# Reading the interface between a minibinder and RsfS

The target is the ribosomal silencing factor RsfS from Eubacteriales, a bacterial protein that keeps the two ribosomal subunits from joining. The site considered here spans a few strands, a neighboring helical stretch and the loops around them. A 65-residue minibinder lays two helices across it.

Target sequence: MEEYNLDIERLKNQVVEVLETKKAIDVEVIDVAKKTMLAEYFVIASGNTNVQVKALTEDVLLEVEKNVGVNPARIERDSLNRWNLLDYKDIVVHIFHQEDREFYQLEKLWHGPLTIDVVDS

Starting binder sequence: SIDRMARLIVRNLVEIVRAVDEAGPDAPNPELDEEIEILLKILERHPDVGPEERAYLLEVRRRRQ

Predicted structure:
């Protein structure tokens, strides 16, 4: 049980390290385990151009496979690289163009009191 | 696809909105109102994603105004 949590934390930390090293903008980690069945964590980051969004997406895929030995169960890509999703089951990585991050505001939706935490109380 | 991602997210969050609103339907809740506006904005960009969810959110917004 504790070994499973260490594997999730290792995956999360590697994803964050890649994104930060590659100069992603506003890397946020949101603990969503008590809020949704979609994942344990969402990791949200942005690029300032579509080219950077594409590059960040590819760098996470490459470095996570290299260093953690896992690939996503599902990849959802936008043809214009405005919002790419890497679904590693335990974590879901969202990589946005900055404008689209401001539009969707996922961190606000998942951080606030309108989550499962409110209904659990 | 973006539509699939939006569908999963909207369905999950609208269920939470329903539970919070039902717990305090007449209480001021600016954070709930803001999240309803964000969700409606997403559904406008993705019109096929959640027509029932959109109708529900519009009704809640109307009542809370």
């Amino acid at each position: 049980m504790e070994e499973y949590n260490l594997d999730i934390e290792r995956l999360k930390n590697q994803v964050v390290e890649v994104l930060e090293t590659k100069k992603a903008i506003d890397v946020e980690v949101i603990d969503v385990a008590k809020k949704t069945m979609l994942a344990e964590y969402f990791v949200i980051a942005s690029g300032n151009t579509n080219v950077q969004v594409k590059a960040l997406t590819e760098d996470v895929l490459l470095e996570v496979e290299k260093n953690v030995g896992v690939n996503p169960a599902r990849i959802e890509r936008d043809s214009l690289n405005r919002w790419n999703l890497l679904d590693y089951k335990d974590i879901v990585v969202h990589i946005f163009h900055q404008e689209d991050r401001e539009f969707y505001q996922l961190e606000k939706l998942w951080h606030g009191p309108l989550t499962i935490d409110v209904v659990d109380s | 696809s973006i539509d699939r991602m939006a569908r999963l997210i909207v369905r999950n969050l609208v269920e939470i909105v329903r539970a919070v609103d039902e717990a305090g339907p007449d209480a001021p809740n600016p954070e709930l109102d803001e999240e309803i506006e964000i969700l409606l904005k997403i559904l406008e960009r993705h019109p096929d994603v959640g027509p029932e969810e959109r109708a529900y959110l519009l009704e809640v917004r109307r009542r809370r105004q």

All structures and changes in binding described here come from computation, not from experiment. Each candidate is made from the working design, meaning the best binder so far, and is compared with it.

## The polar rim and the patch around target L109 and W110

The first candidate is H46Y, in the loop after the binder's second helix, where histidine hydrogen bonds to target Y104. The binder bearing H46Y is predicted to underperform the working design. No reliable bound structure emerges, so the cause is unclear, though tyrosine may be too long for this spot. H46 stays.

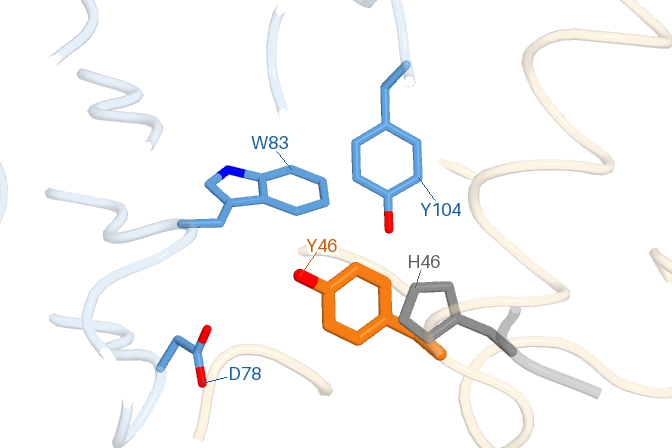
H46Y is shown with target D78, W83 and Y104, with the old side chain in gray, the new one in orange and target residues in blue. Only one of the repeated predictions is pictured each time, with dashes for its possible hydrogen bonds; only those that persist from model to model count as bonds in the text.

N12I replaces a first-helix asparagine that hydrogen bonds to target T36 and rests against target W110. In the prediction, this mutation seems inconsequential for binding. Isoleucine gives up the hydrogen bond and touches target L38 and W110, suggesting an even trade of polar for nonpolar contact. It is not kept.

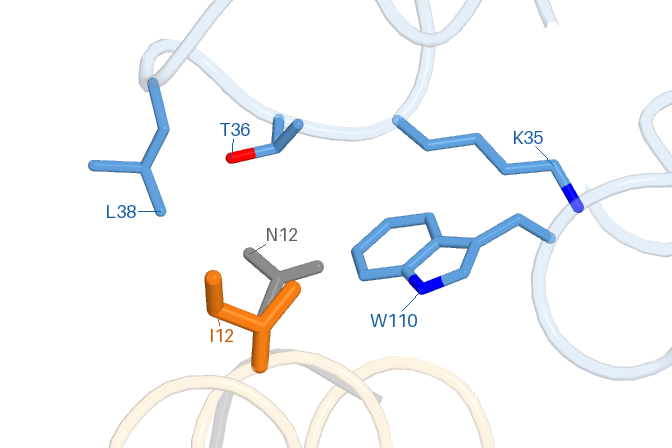
N12I is shown with target K35, T36, L38 and W110.

On the second helix, L39F alters a leucine that sits against target L109. The modelled interaction suffers. The variant cannot be placed on the target with confidence, so poor accommodation of the rigid ring is only a guess. Leucine remains.

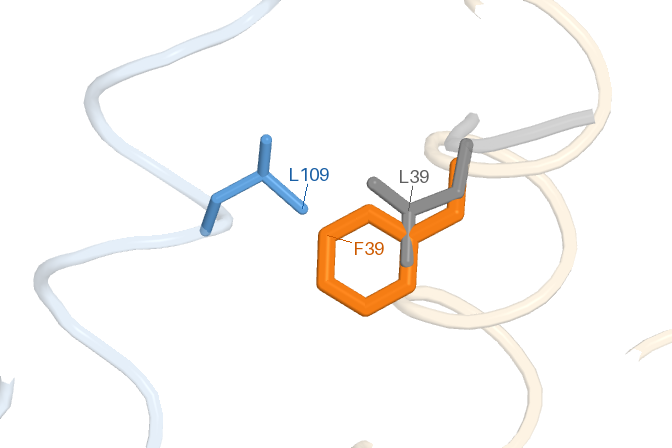
L39F is shown beside target L109.

N12E puts an acid in place of the asparagine that meets target T36 and W110. This complex is predicted to bind more tightly than the working design. Glutamate keeps a hydrogen bond to target T36, lies against that residue and also bonds to the backbone of target M37. Its longer reach and hydrogen-bond-accepting carboxylate probably suit this loop. N12E is carried forward.

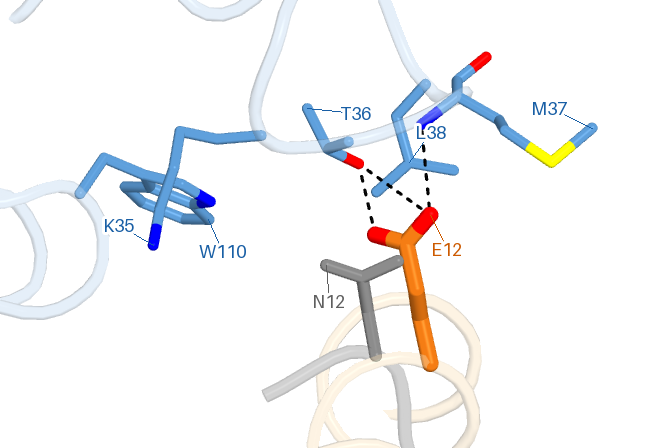
N12E is shown with target K35, T36, M37, L38 and W110.

K41G removes a second-helix side chain that currently leans on target F103. The computed result is a loss of binding relative to the working design. Glycine hardly reaches the ring, and the binder shifts on the target. Both the lost packing and glycine's tendency to loosen helices could contribute. K41 is retained.

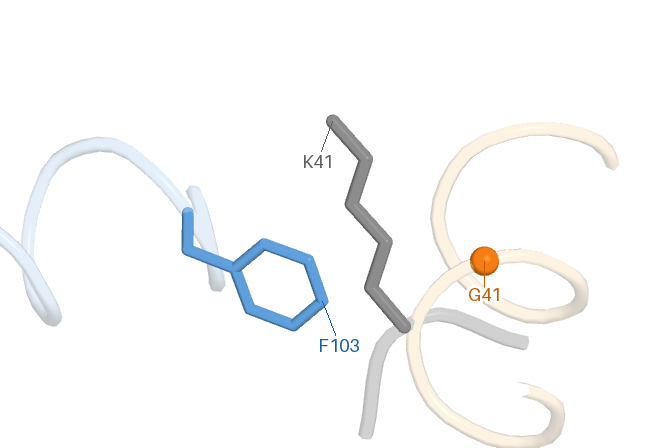
K41G is shown beside target F103.

## The target's strands and the middle of the interface

I2V shortens a residue at the start of the first helix, where isoleucine touches target W83 and L85. With this mutation, the complex is expected to form far more readily. Valine keeps both contacts and adds target E76, while binder S1 gains a backbone-to-backbone hydrogen bond with target R77. The binder's tip may settle better against the strand in this setting, though the contacts hardly explain so large a gain. I2V joins the working design.

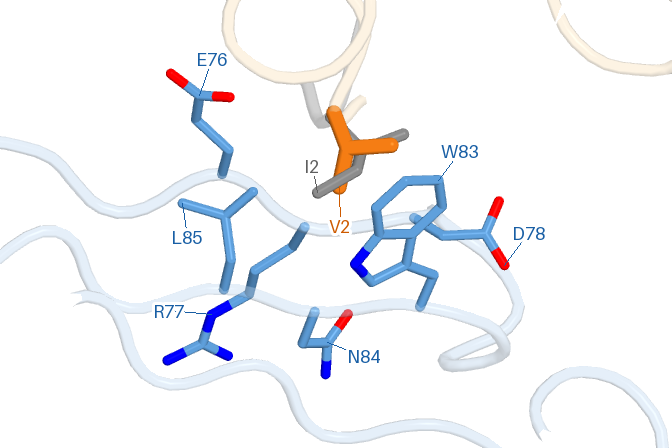
I2V is shown with target E76, R77, W83 and L85.

The next candidate combines L13A, E15K and E35M. Binder L13 touches target L109 and W110, binder E15 has no lasting partner, and binder E35 lies against target L109. The binder bearing all three is predicted to outperform the working design. Its position shifts, with A13 touching only target W110, K15 still free and M35 against target L109. Methionine is plausibly a better neighbor for leucine than a charged glutamate, but no single mutation can be credited. All three are carried forward.

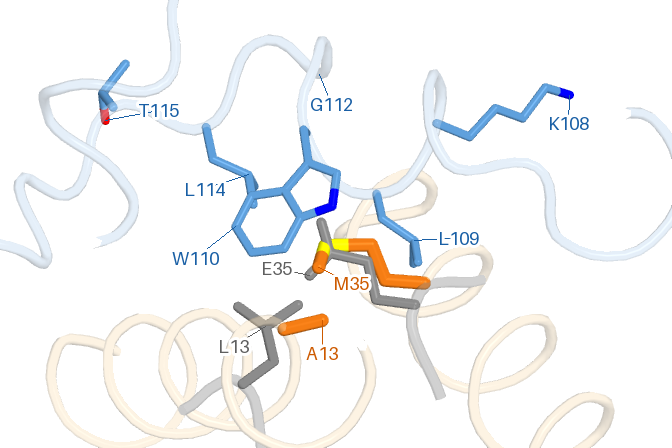
E35M and L13A are shown with target K108, L109, W110 and L114.

R4N changes a first-helix arginine that lies against target E76 and forms a salt bridge with it. The mutation appears to make little difference to predicted binding. Asparagine hydrogen bonds to the same glutamate, so a neutral polar partner may be enough here. The working design keeps R4.

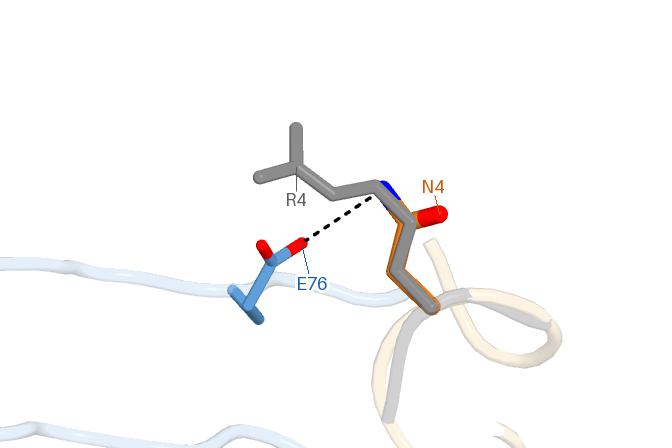
R4N is shown beside target E76.

A13L, A23E and H46D come together. Beforehand, binder A13 touches target W110, A23 grazes target I116, and H46 both packs against and hydrogen bonds to target Y104. The modelled interaction suffers greatly. L13 reaches target L109 as well as W110, and E23 remains peripheral, but D46 nearly loses target Y104. Binder K41 also loses its hydrogen bonds to target F103 and Q105. Disruption of that edge is a plausible cause, although the mutations are not separated here. None is kept.

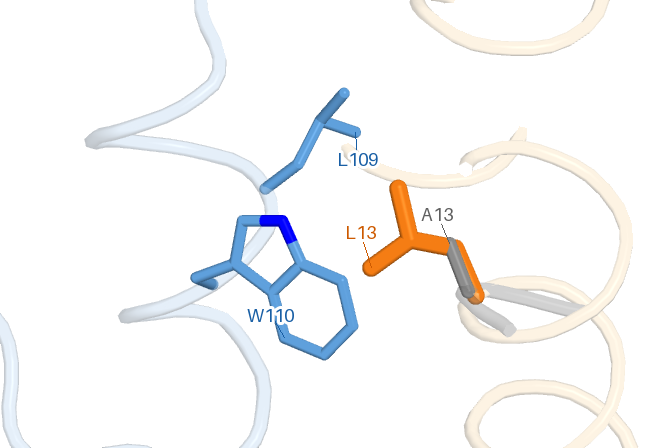
A13L is shown with target L109 and W110.

A6L enlarges a first-helix alanine that only brushes target W83. The complex is predicted to bind about as tightly as the working design. Leucine does pack against the tryptophan, but nearby contacts rearrange, with gains and losses that may cancel. A6 stays.

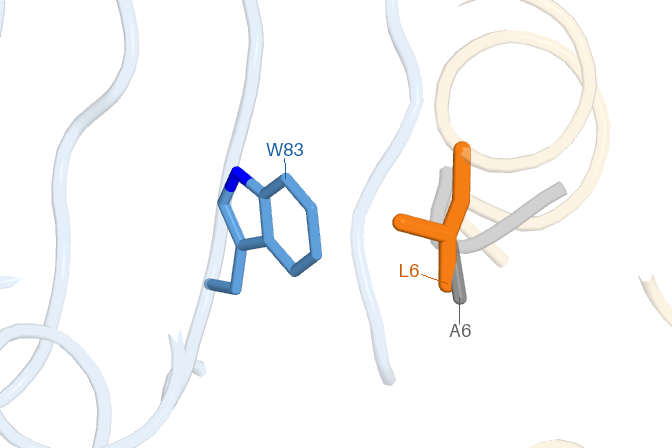
A6L is shown beside target W83.

## The second helix against the target's helical stretch

K41W replaces a lysine that now rests on target F103 and hydrogen bonds to both that residue's backbone and target Q105. The predicted result is a loss of binding. Tryptophan still touches target F103 but makes neither hydrogen bond. Taken with the glycine variant, this suggests that the position favors a long, flexible side chain with a polar tip. Lysine remains.

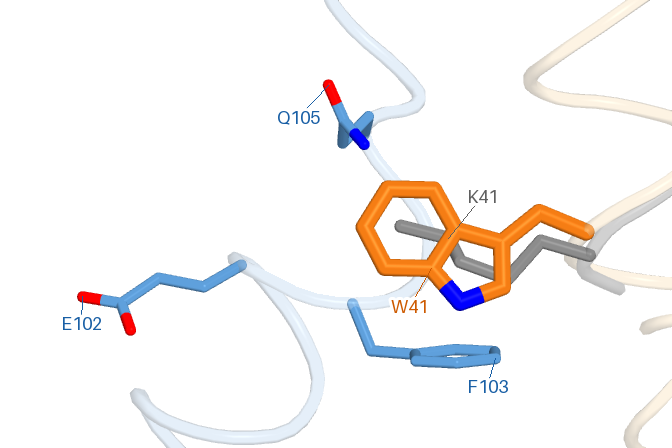
K41W is shown with target E102, F103 and Q105.

M35F, L39G and R45E all fall on the second helix. Binder M35 and L39 both contact target L109, while R45 forms a salt bridge with target D100 and lies on target F103. With these mutations, the complex is expected to form far less readily. F35 touches target K108, L109 and L114, G39 has no stable contact, and E45 meets target Y104 with the salt bridge gone. Lost packing and the charge reversal are both plausible causes, and the set is dropped.

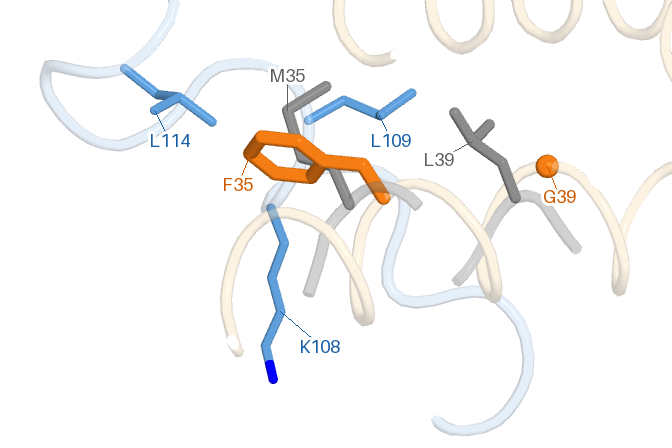
M35F and L39G are shown with target K108, L109 and L114.

I42V trims an isoleucine that sits against target Y104. The binder bearing it is predicted to perform like the working design. Valine keeps that contact, so the extra carbon of isoleucine probably adds little. I42 stays.

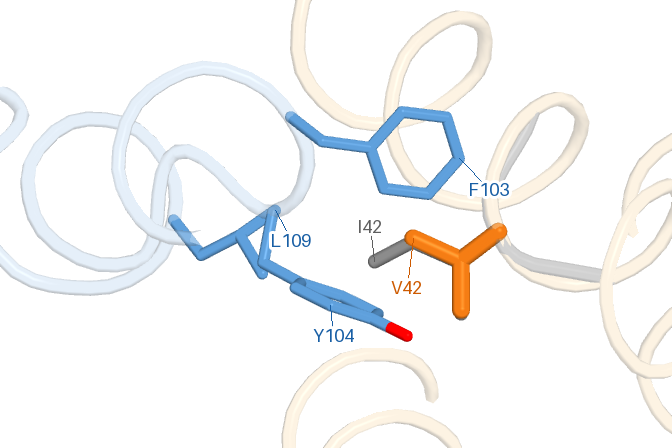
I42V is shown with target F103, Y104 and L109.

## The helix ends and the hydrophobic center

V2I restores isoleucine at the binder's tip, where valine now touches target D78. In the prediction, the reversal seems inconsequential for binding. Isoleucine instead contacts target R82, W83 and Y104. Valine's earlier advantage apparently depends on context, perhaps because the binder has since shifted. V2 is retained.

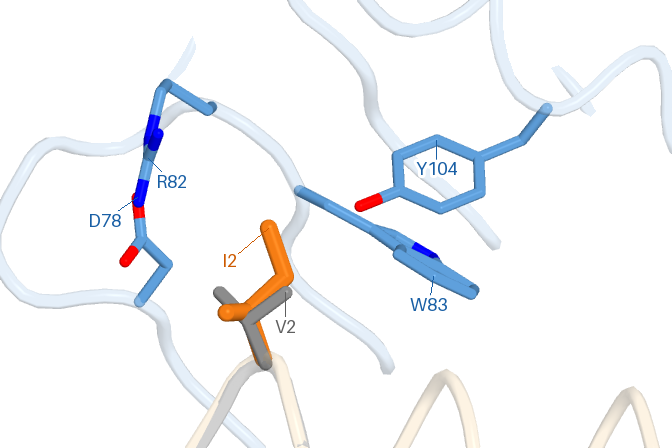
V2I is shown with target D78, R82, W83 and Y104.

L39E introduces a charge where the binder's leucine meets target L109. The computed interaction suffers badly. Glutamate scarcely touches that residue, and neighboring binder I38 loses its contact with it too. A carboxylate is probably costly in this nonpolar patch, and the phenylalanine result suggests that shape matters as well. L39 stays.

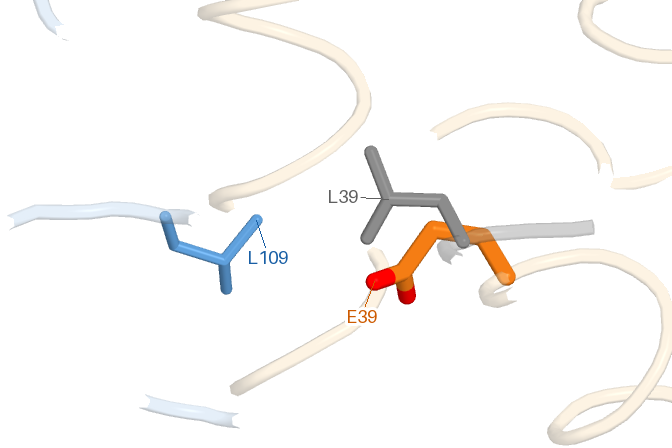
L39E is shown beside target L109.

A23E is now tried alone, at the end of the first helix, where alanine only grazes target I116. The complex is predicted to bind about as tightly as the working design. Glutamate is similarly peripheral and is not adopted. This suggests that the earlier loss with A13L, A23E and H46D owed more to one or both of the other mutations.

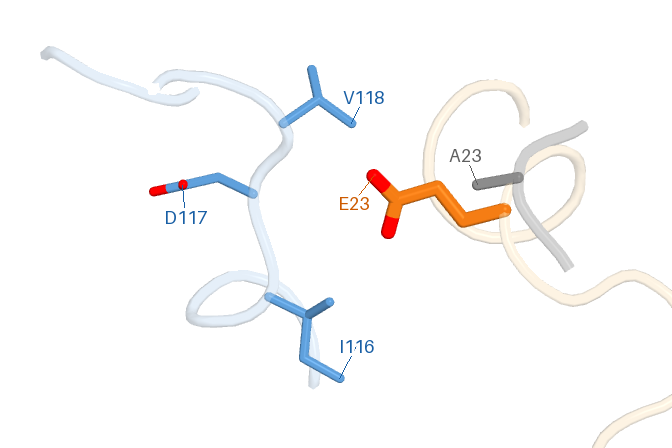
A23E is shown with target I116, D117 and V118.

Another candidate combines R4K, E31K and I42M. Binder R4 forms a salt bridge with target E76, E31 rests on target P113, and I42 touches target Y104. The predicted result is a large loss of binding. K4 keeps the salt bridge but sits near the like charge of target R74, K31 hydrogen bonds to the backbone of target K108 and H111, and M42 still meets target Y104. Elsewhere, binder E12 and A13 lose contact with target W110. Repulsion and disturbed packing may outweigh the new bonds, but no one mutation can be blamed. The set is not kept.

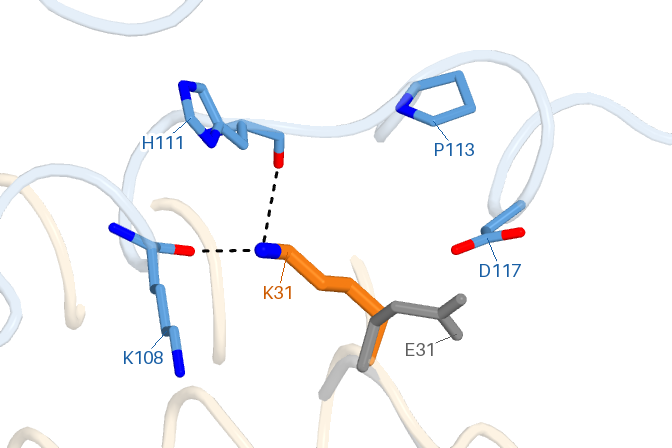
E31K is shown with target K108, H111, P113 and D117.

## What RsfS wants from a binder

The best design overall carries I2V, N12E, L13A, E15K and E35M. It is predicted to bind far better than the starting design, and its interface is modelled with confidence.

Final binder sequence: SVDRMARLIVREAVKIVRAVDEAGPDAPNPELDEMIEILLKILERHPDVGPEERAYLLEVRRRRQ

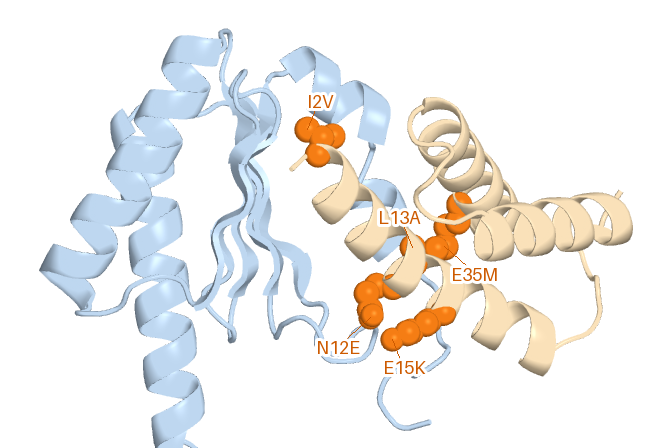
The whole final complex is shown with the target in pale blue, the binder in pale orange and the side chains that differ from the start as orange spheres.

The predictions favor a nonpolar center. Binder M35, I38 and L39 gather around target L109, A13 and I16 meet target W110, and M5 and I9 cover target W83. Position 39 prefers leucine to either an aromatic ring or an acid. Alanine at 13 and methionine at 35 are supported only as part of a group with K15.

Around that center, the predictions favor specific polar partners. These are glutamate at binder position 12 for the loop holding target T36, lysine at 41 for target F103 and Q105, and histidine at 46 for target Y104. Binder R45 pairs with target D100, though its contribution is never isolated.

Other binder positions look more tolerant. Valine at 2 is strongly favored in one setting and matched by isoleucine in another. Position 4 accepts arginine or asparagine, 6 accepts alanine or leucine, 23 accepts alanine or glutamate, and 42 accepts isoleucine or valine. The predictions argue against glycine at 41, an acid at 39, and the larger aromatic replacements tried at 39, 41 and 46.